Scientist: The target is a TIGR04255 family protein from Hyphomicrobiales.

Target sequence: MNLSDVMQKPRRKVDRAKRHISELVRETNPLSRDLYELKIEINRSRAVLRTPDEHLLRYKPLTSISEHFGAVMGDAVNNLREALDYWMNMALQTVGPKQKAHFPFAKSSVDLSTSKAYKDIQAWFPQAANFIATIIQPCFDQKPNLWAVTSLSNYNKHNDFLPSVGITTIENVNVRTGGLTMQSCSIGGPADQKLNLIQSVAPIHFSNAYNTKVELRFAGGTEFDGTLVTKQMTSMMAAVSCALDDLEGFIAPYCK

Starting minibinder: SSKLVVLIKTFHVPKDLVEVELFVFDDGTVRLEINGEIAQEKEFEGNEVTVESPFGDKYKIIRD

A model of the two together, with the target as the first chain:
């Protein structure tokens, strides 16, 4: 088995993850106008209640914005995990067919050394186990961006998508209402909520030239809650790519 | 007493959710509130007023 046979599919998995991350970046700015509605609504005065008309610019999501991106987020993380798992299985084939293990991860280096995956690798390919423990260091306390691959992949396996919250920003909104002109406003808020963004006593007119973007942050109980999804996933991809570069250097002498 | 004529809401997430509200009153007062607390209050100078939030939101308002 030559070096290319070992490395080709792991690197293809990273390339797939890169395409998913690029899709997230592209589709969150601008956010497609098929996913939300920006609409003028009027709550008309009732004569008996003597209340004035209320003119509203309302934002309404037409689907769950956070769930819309969840599958692509999960696909990116899963491909990064699979890249390492596939490398591990190919590396074990250099020393004997039919040995299989997941790439080992742990919260700490002590926990790594006692894990079943690590112990199996240590028994079958002790030089690889040592390289993983001392150089790759796939532990939360050492390489948290590399460890994130297992944490987020395990979460995704248990659920259909990775949890996030989105904040929309609608930029370059130009508004005329009641003798007032408001230029180049930014408005927005939680992407999955109905929002009353502008309220006026007079009719509202706004230009269609606005731009909408969404920023997604992890939420709902991950170790990475509050971080920007695209930034965290880019850091994870870089960590996996660096790990694969080191692993390639390690395995090269064992390949034909 | 002054009556509200326009309200604009903007939300930011620097660390926690922040609600920025711009109020325009019929007496020419413009107020910026952050999470319900008054941060700025201005009046039109002639036909124009500009307000800027701590988050870089700029509101340029021109009246007839």
């Amino acid at each position: 088995m030559n070096l290319s046979d070992v490395m080709q599919k792991p690197r293809r998995k990273v390339d797939r993850a890169k395409r998913h991350i690029s899709e997230l970046v592209r589709e969150t700015n601008p956010l497609s106008r098929d996913l939300y509605e920006l609409k003028i609504e009027i709550n008309r005065s009732r004569a008996v209640l003597r209340t004035p008309d209320e003119h509203l610019l309302r934002y309404k999501p037409l689907t769950s914005i956070s769930e819309h991106f969840g599958a692509v987020m999960g696909d990116a993380v899963n491909n990064l995990r699979e890249a390492l798992d596939y490398w591990m299985n190919m590396a074990l084939q250099t020393v004997g067919p039919k040995q299989k293990a997941h790439f080992p991860f742990a919260k700490s280096s002590v926990d790594l050394s006692t894990s079943k995956a690590y112990k199996d690798i240590q028994a079958w390919f002790p030089q690889a186990a040592n390289f993983i423990a001392t150089i790759i260091q796939p532990c939360f306390d050492q390489k948290p961006n590399l460890w994130a691959v297992t944490s987020l992949s395990n979460y995704n396996k248990h659920n259909d998508f990775l949890p996030s919250v989105g904040i929309t920003t609608i930029e370059n909104v130009n508004v005329r209402t009641g003798g007032l002109t408001m230029q180049s406003c930014s408005i927005g808020g939680p992407a999955d909520q109905k929002l009353n963004l502008i309220q006026s006593v007079a009719p509202i007119h706004f230009s269609n030239a606005y731009n909408t973007k969404v920023e997604l942050r992890f939420a709902g109980g991950t170790e990475f809650d509050g971080t920007l999804v695209t930034k965290q996933m880019t850091s994870m991809m870089a960590a996996v790519s660096c790990a694969l570069d080191d692993l390639e250097g390690f395995i090269a002498p064992y390949c034909k | 007493s002054s009556k509200l004529v326009v309200l604009i809401k903007t939300f930011h997430v620097p660390k926690d959710l922040v609600e920025v509200e711009l109020f325009v009153f019929d007496d020419g007062t413009v107020r910026l509130e952050i999470n319900g607390e008054i941060a700025q209050e201005k009046e039109f100078e002639g036909n124009e007023v500009t307000v800027e939030s701590p988050f870089g939101d700029k509101y340029k308002i021109i009246r007839d």

Colleague: Structures and outcomes alike come from computation, with no assay behind them.

Scientist: Binder Ile61, in strand 6, rests against target Met182, and loop residue Asp64 pairs backbones with target Gly179. With Ile61→Leu and Asp64→Glu, is predicted binding tightened or loosened?

Colleague: Seemingly neither, so the starting design remains the parent. Both contacts survive, probably because each replacement keeps the old chemistry.

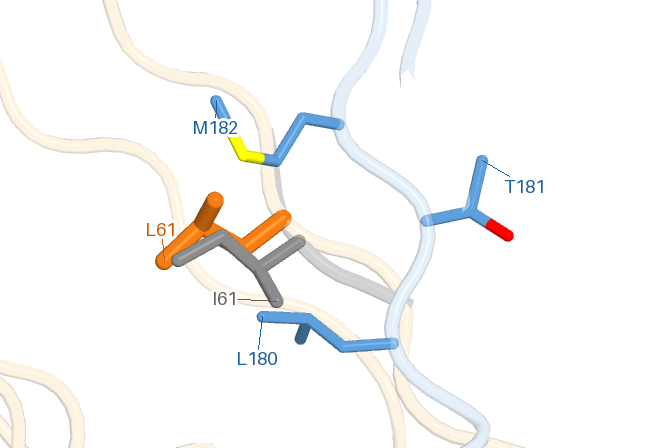
Ile61→Leu beside target Leu180, Thr181 and Met182, with the old side chain gray, the new orange and target residues blue. Each close-up shows one of several predicted models, with close polar atoms joined by dashes; the text counts only contacts that most of the models share.

Scientist: Phe44, in a binder loop, grazes target Leu180. Can Phe44→Leu out-bind the parent in the predictions?

Colleague: No, it ties. Leucine makes no lasting contact, suggesting that the original touch matters little.

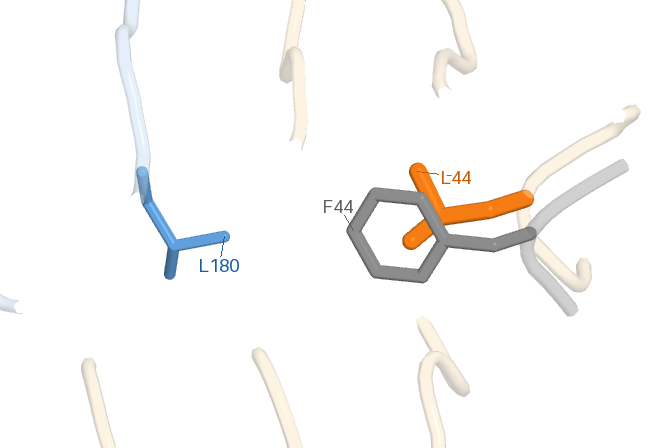
Phe44→Leu near target Leu180.

Scientist: Binder Ile62 pairs backbones with target Thr181. What happens to modelled binding with Ile62→Pro?

Colleague: It gets weaker. Proline lies against Thr181 but lacks the amide hydrogen used in strand pairing. That bond disappears, along with those to target Gly179 and Gln183, which likely explains the drop.

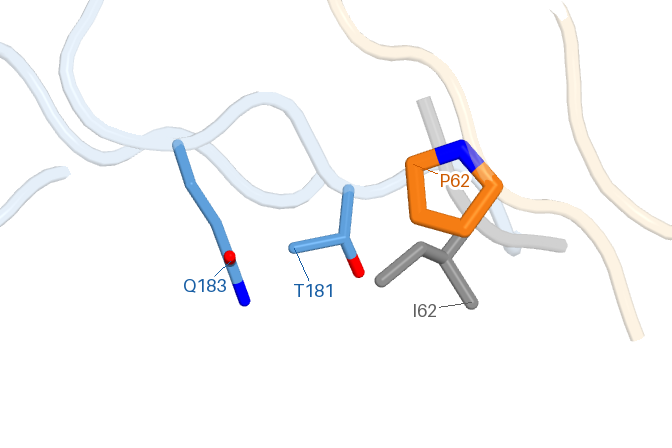
Ile62→Pro beside target Thr181 and Gln183.

Scientist: Ile61→Lys and Ile62→Val change the residues meeting target Met182 and Thr181. Is this candidate predicted to be the better binder?

Colleague: No, predicted far worse. Lys61 lies against target Leu180 instead, while Val62 loses the backbone bond and only brushes target Gly179. A charge in this hydrophobic patch is plausibly costly, though either edit could contribute.

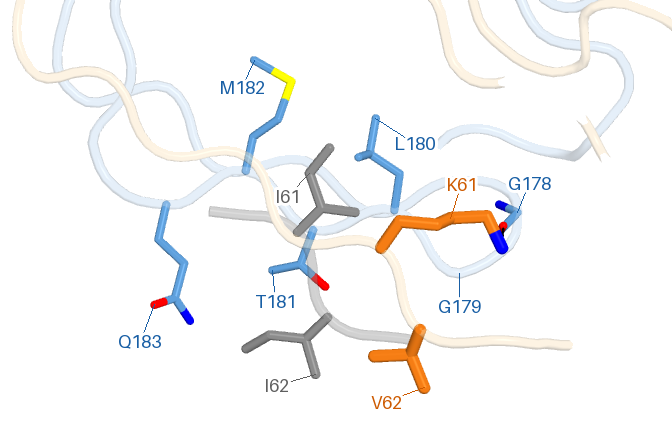
Ile61→Lys and Ile62→Val along target Gly178 to Gln183.

Scientist: Phe44→Ala removes the ring that grazes target Leu180. Is computed binding tightened or loosened?

Colleague: Seemingly neither. Alanine, like leucine, has no stable contact, so the ring looks dispensable.

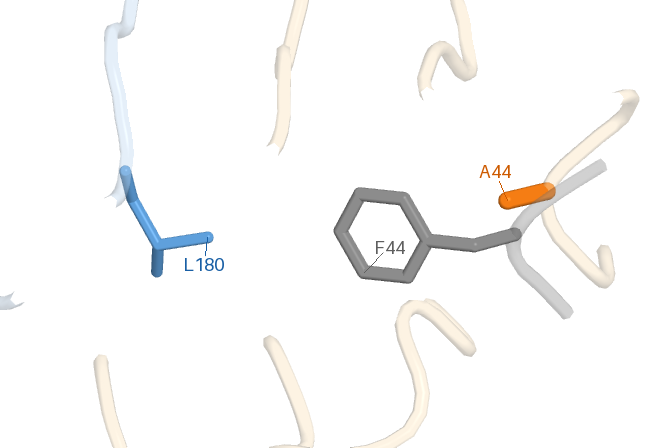
Phe44→Ala near target Leu180.

Scientist: Binder Leu17, in strand 2, sits against target Pro190, and Lys58, in strand 6, skims target Gln183 and Ser184. Can Leu17→Pro with Lys58→Arg out-bind the parent?

Colleague: No, a tie is predicted. Pro17 gives up the contact, and Arg58 only skims target Ser184 to Ser186. Both positions seem peripheral.

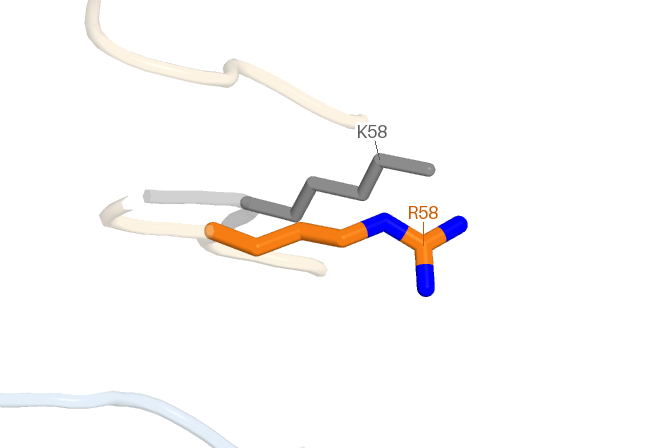
Close-up of the binder's Lys58→Arg edit.

Scientist: Binder His12, in strand 1, and Val20, in strand 2, have no lasting target contacts. What happens with His12→Arg and Val20→Thr?

Colleague: Predicted binding improves, and this becomes the parent. Arg12 hydrogen-bonds to target Thr169, while Thr20 still has no regular partner. Arginine's reach may help, but this candidate cannot separate the edits.

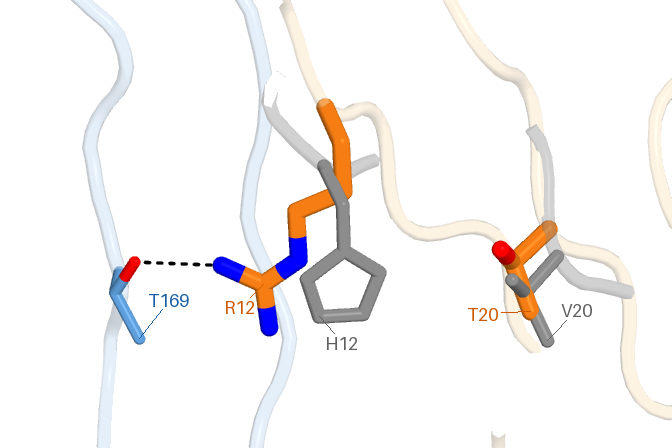
His12→Arg and Val20→Thr, with target Thr169.

Scientist: Binder Lys60 pairs backbones with target Gln183. Is Lys60→Arg predicted to bind better?

Colleague: No, predicted comparable. Arginine keeps the pairing and adds a hydrogen bond to Gln183, perhaps worth little because water competes for such groups.

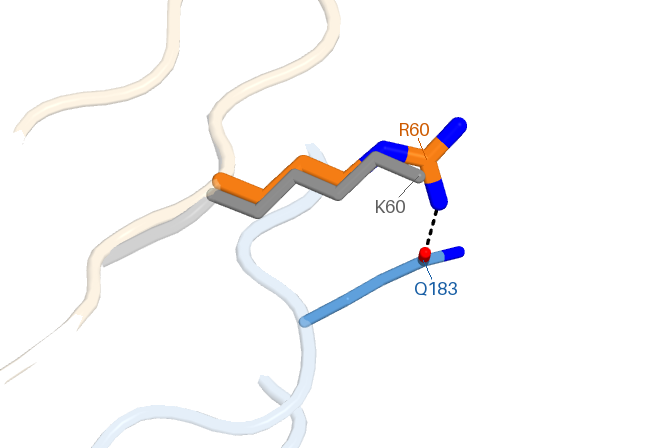
Lys60→Arg beside target Gln183.

Scientist: In strand 1, binder Lys9 pairs with the backbone of target Leu197. Does Lys9→His tighten or loosen predicted binding?

Colleague: Neither, by the look of it. Histidine keeps that bond, which presumably needs no particular side chain.

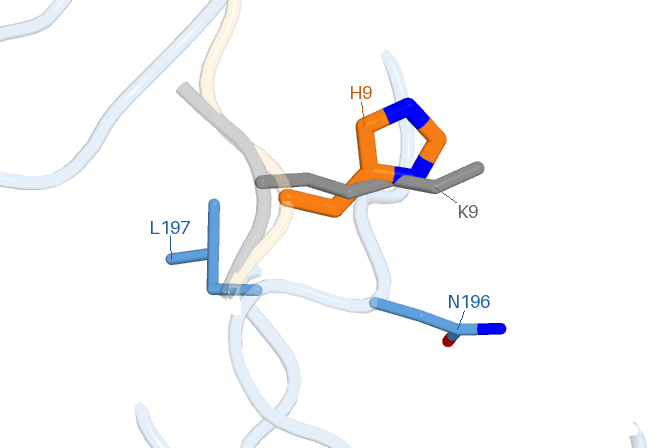
Lys9→His beside target Asn196 and Leu197.

Scientist: Binder Val5, in strand 1, bonds through its backbone to target Ser200 and Val201 and leans on the latter. Tyr59, in strand 6, covers target Cys185. Can Val5→Ile with Tyr59→Ile out-bind the parent?

Colleague: No, it is predicted to fall short. Ile5 keeps valine's contacts, but Ile59 hardly reaches Cys185. Losing the broad aromatic ring is the likelier cause, though neither edit is tested alone.

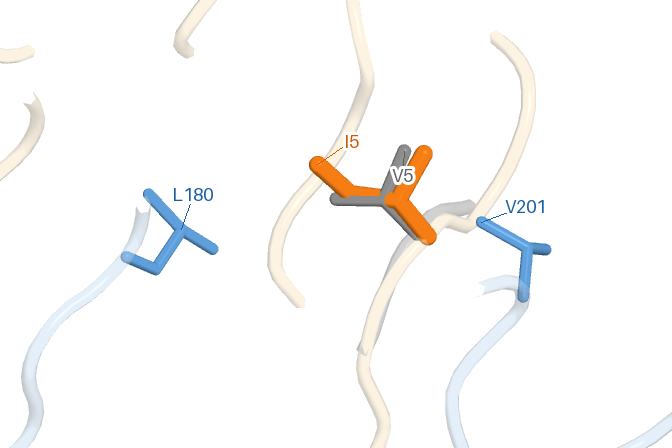
Val5→Ile with target Leu180 and Val201.

Scientist: Binder Thr10 touches target Ile187 and hydrogen-bonds to the backbone of target Ser186. What happens to computed binding with Thr10→Val?

Colleague: It's roughly unchanged. Valine loses the bond but still meets Ile187, so shape may matter more than the hydroxyl.

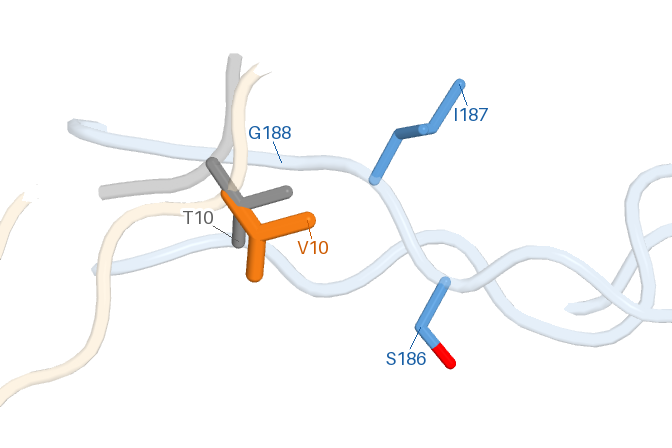
Thr10→Val beside target Ser186, Ile187 and Gly188.

Scientist: Binder Leu7 and Ile62 pair backbones with target Gln199 and Thr181, respectively. Is Leu7→Glu with Ile62→Trp predicted to be the better binder?

Colleague: No, predicted worse. Both pairings persist, and tryptophan spreads over target Thr181 and Gln183, but strand 1 loses packing against target Ile198 and Val201 and its bond to Ser186. The new charge may unsettle that strand, although tryptophan could share the blame.

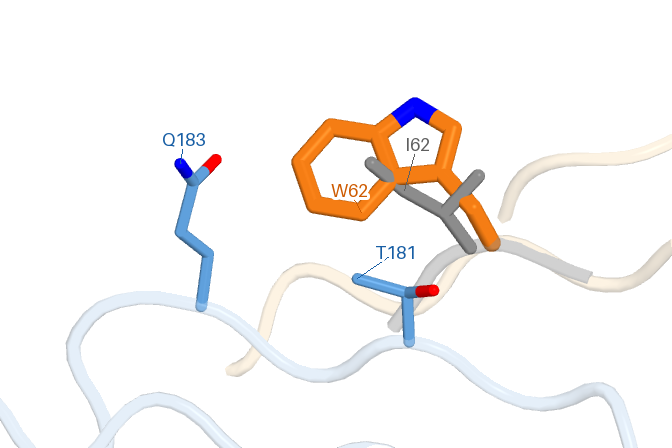
Ile62→Trp beside target Thr181 and Gln183.

Scientist: Leu7→Asp changes that same partner of target Gln199, and Lys58→Glu changes a residue skimming target Ser184 to Ser186. Together, do they tighten or loosen modelled binding?

Colleague: Loosen it, apparently. Asp7 keeps its backbone bond and Glu58 just brushes Ser184, while strand 1 again loses its Val201 packing and Ser186 bond on the target. An acid at position 7 is the common suspect, though never isolated.

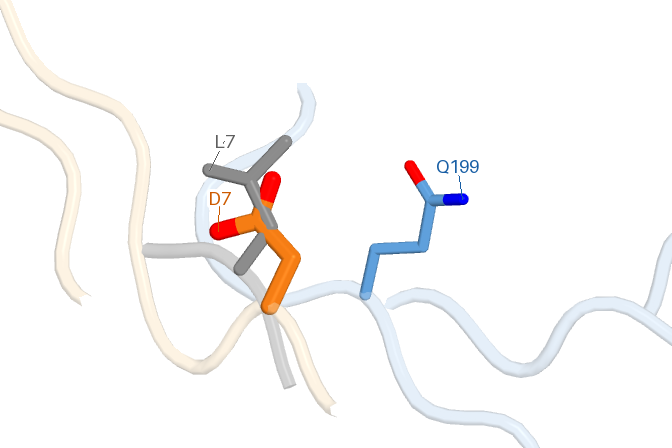
Leu7→Asp beside target Gln199.

Scientist: Binder Arg12 hydrogen-bonds to target Thr169. Can Arg12→Ser out-bind the parent?

Colleague: No, it ties in the predictions. Serine has no lasting contact, so that bond seems unnecessary. The earlier gain might come from Thr20 or from removing histidine; the contacts don't settle it.

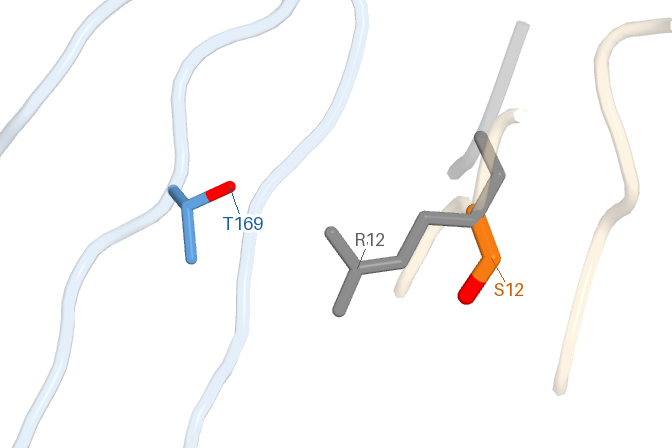
Arg12→Ser near target Thr169.

Scientist: Binder Val13 touches target Ile167 and bonds through its backbone to target Arg217, while binder Arg63 grazes target Gly179 and Leu180. What happens with Val13→Trp and Arg63→Val?

Colleague: Nothing really; expected binding is about the same. Tryptophan keeps those contacts and adds packing against target Val165 and Arg217, and Val63 remains marginal. Extra bulk here seems merely tolerated.

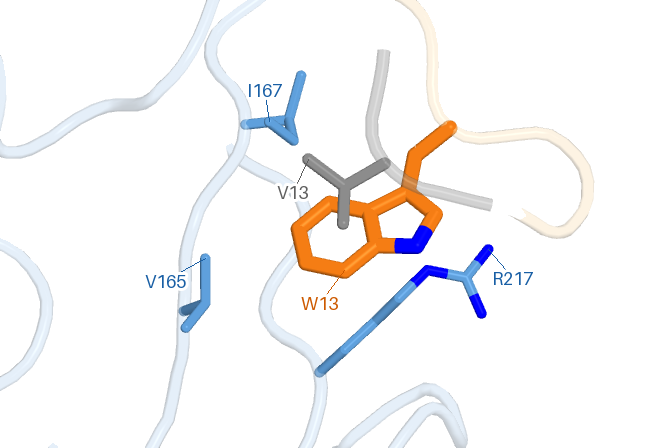
Val13→Trp with target Val165, Ile167 and Arg217.

Scientist: Binder Lys3, in the loop before strand 1, has no regular target contact. Is Lys3→Pro predicted to bind better?

Colleague: Yes, predicted better, and it becomes the parent. Proline only brushes target Val201, but the binder repositions, with Leu4 taking over Val5's contacts to target Ser200 and Val201. By restricting the backbone, proline may favor this one-residue slip in strand pairing.

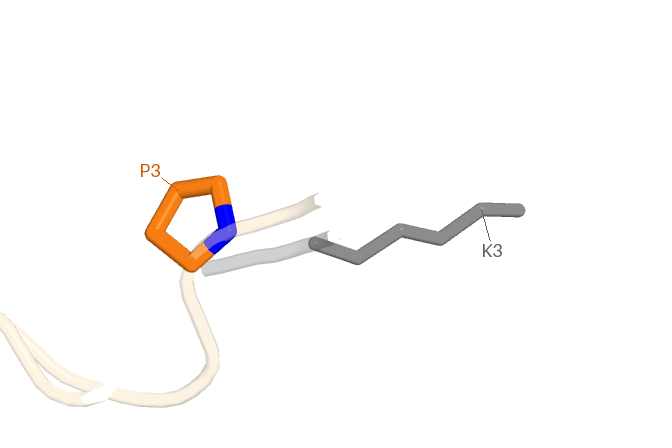
Lys3→Pro, with the old binder superimposed on the new pose.

Scientist: Binder Phe11 now grazes target Ile167, and Val24, in strand 2, rests on target Leu180. With Phe11→Leu and Val24→Ile, is predicted binding tightened or loosened?

Colleague: Seemingly neither. Leu11 has no stable contact, while Ile24 reaches target Met182 as well as Leu180. Binder residues 4 to 6 lose some contacts, so gains and losses may cancel.

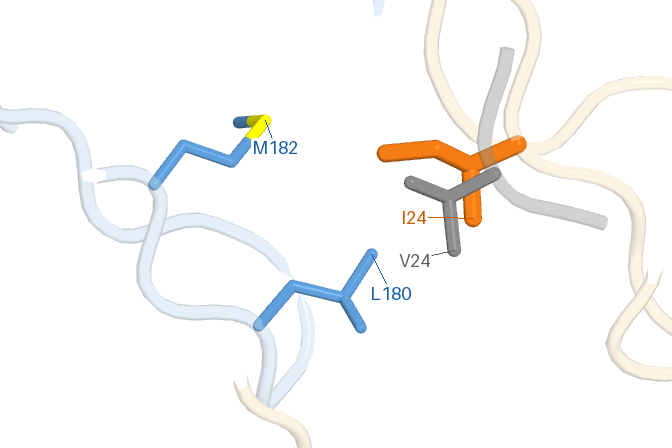
Val24→Ile beside target Leu180 and Met182.

Scientist: Which design comes out best overall?

Colleague: The one carrying Lys3→Pro, His12→Arg and Val20→Thr. It is predicted to bind far better than the start, with a confidently modelled interface.

Its sequence: SSPLVVLIKTFRVPKDLVETELFVFDDGTVRLEINGEIAQEKEFEGNEVTVESPFGDKYKIIRD

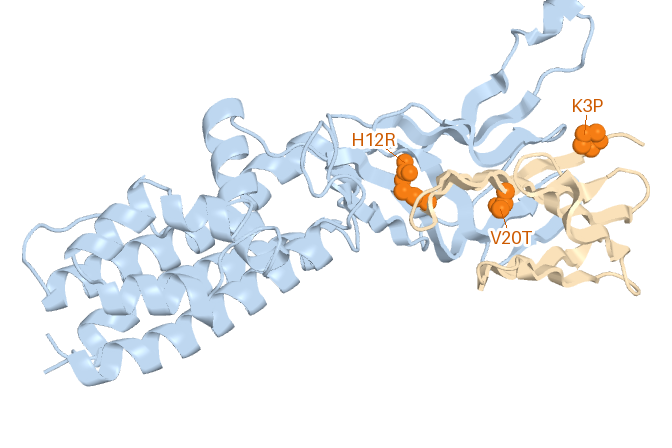
The final complex, with the target pale blue, the binder pale orange and side chains changed from the start as orange spheres.

Scientist: What does this target want from a binder?

Colleague: The predictions favor two binder strands that pair with the target's backbone and cover its hydrophobic side chains. Along strand 6 and just beyond, positions 60, 62 and 64 bond to target Gln183, Thr181 and Gly179. Position 61 suits isoleucine or leucine against target Met182, and position 59 probably prefers an aromatic ring over target Cys185. From strand 2, valine or isoleucine at 24 covers target Leu180.

Strand 1 does best in the alignment seen with Pro3. There, binder Leu4, Val6, Ile8 and Thr10 supply backbone bonds, Val5 meets target Thr177, Met182 and Ser200, and Leu7 nestles among target Met182, Cys185, Ile187 and Ile198. That argues for nonpolar side chains from 4 through 8.

The predictions disfavor proline at 62 and, on the evidence of paired edits, lysine at 61, acids at 7 and losing the ring at 59. Position 44 is forgiving, while an added hydrogen bond at 60 or more bulk at 13 brings no evident gain.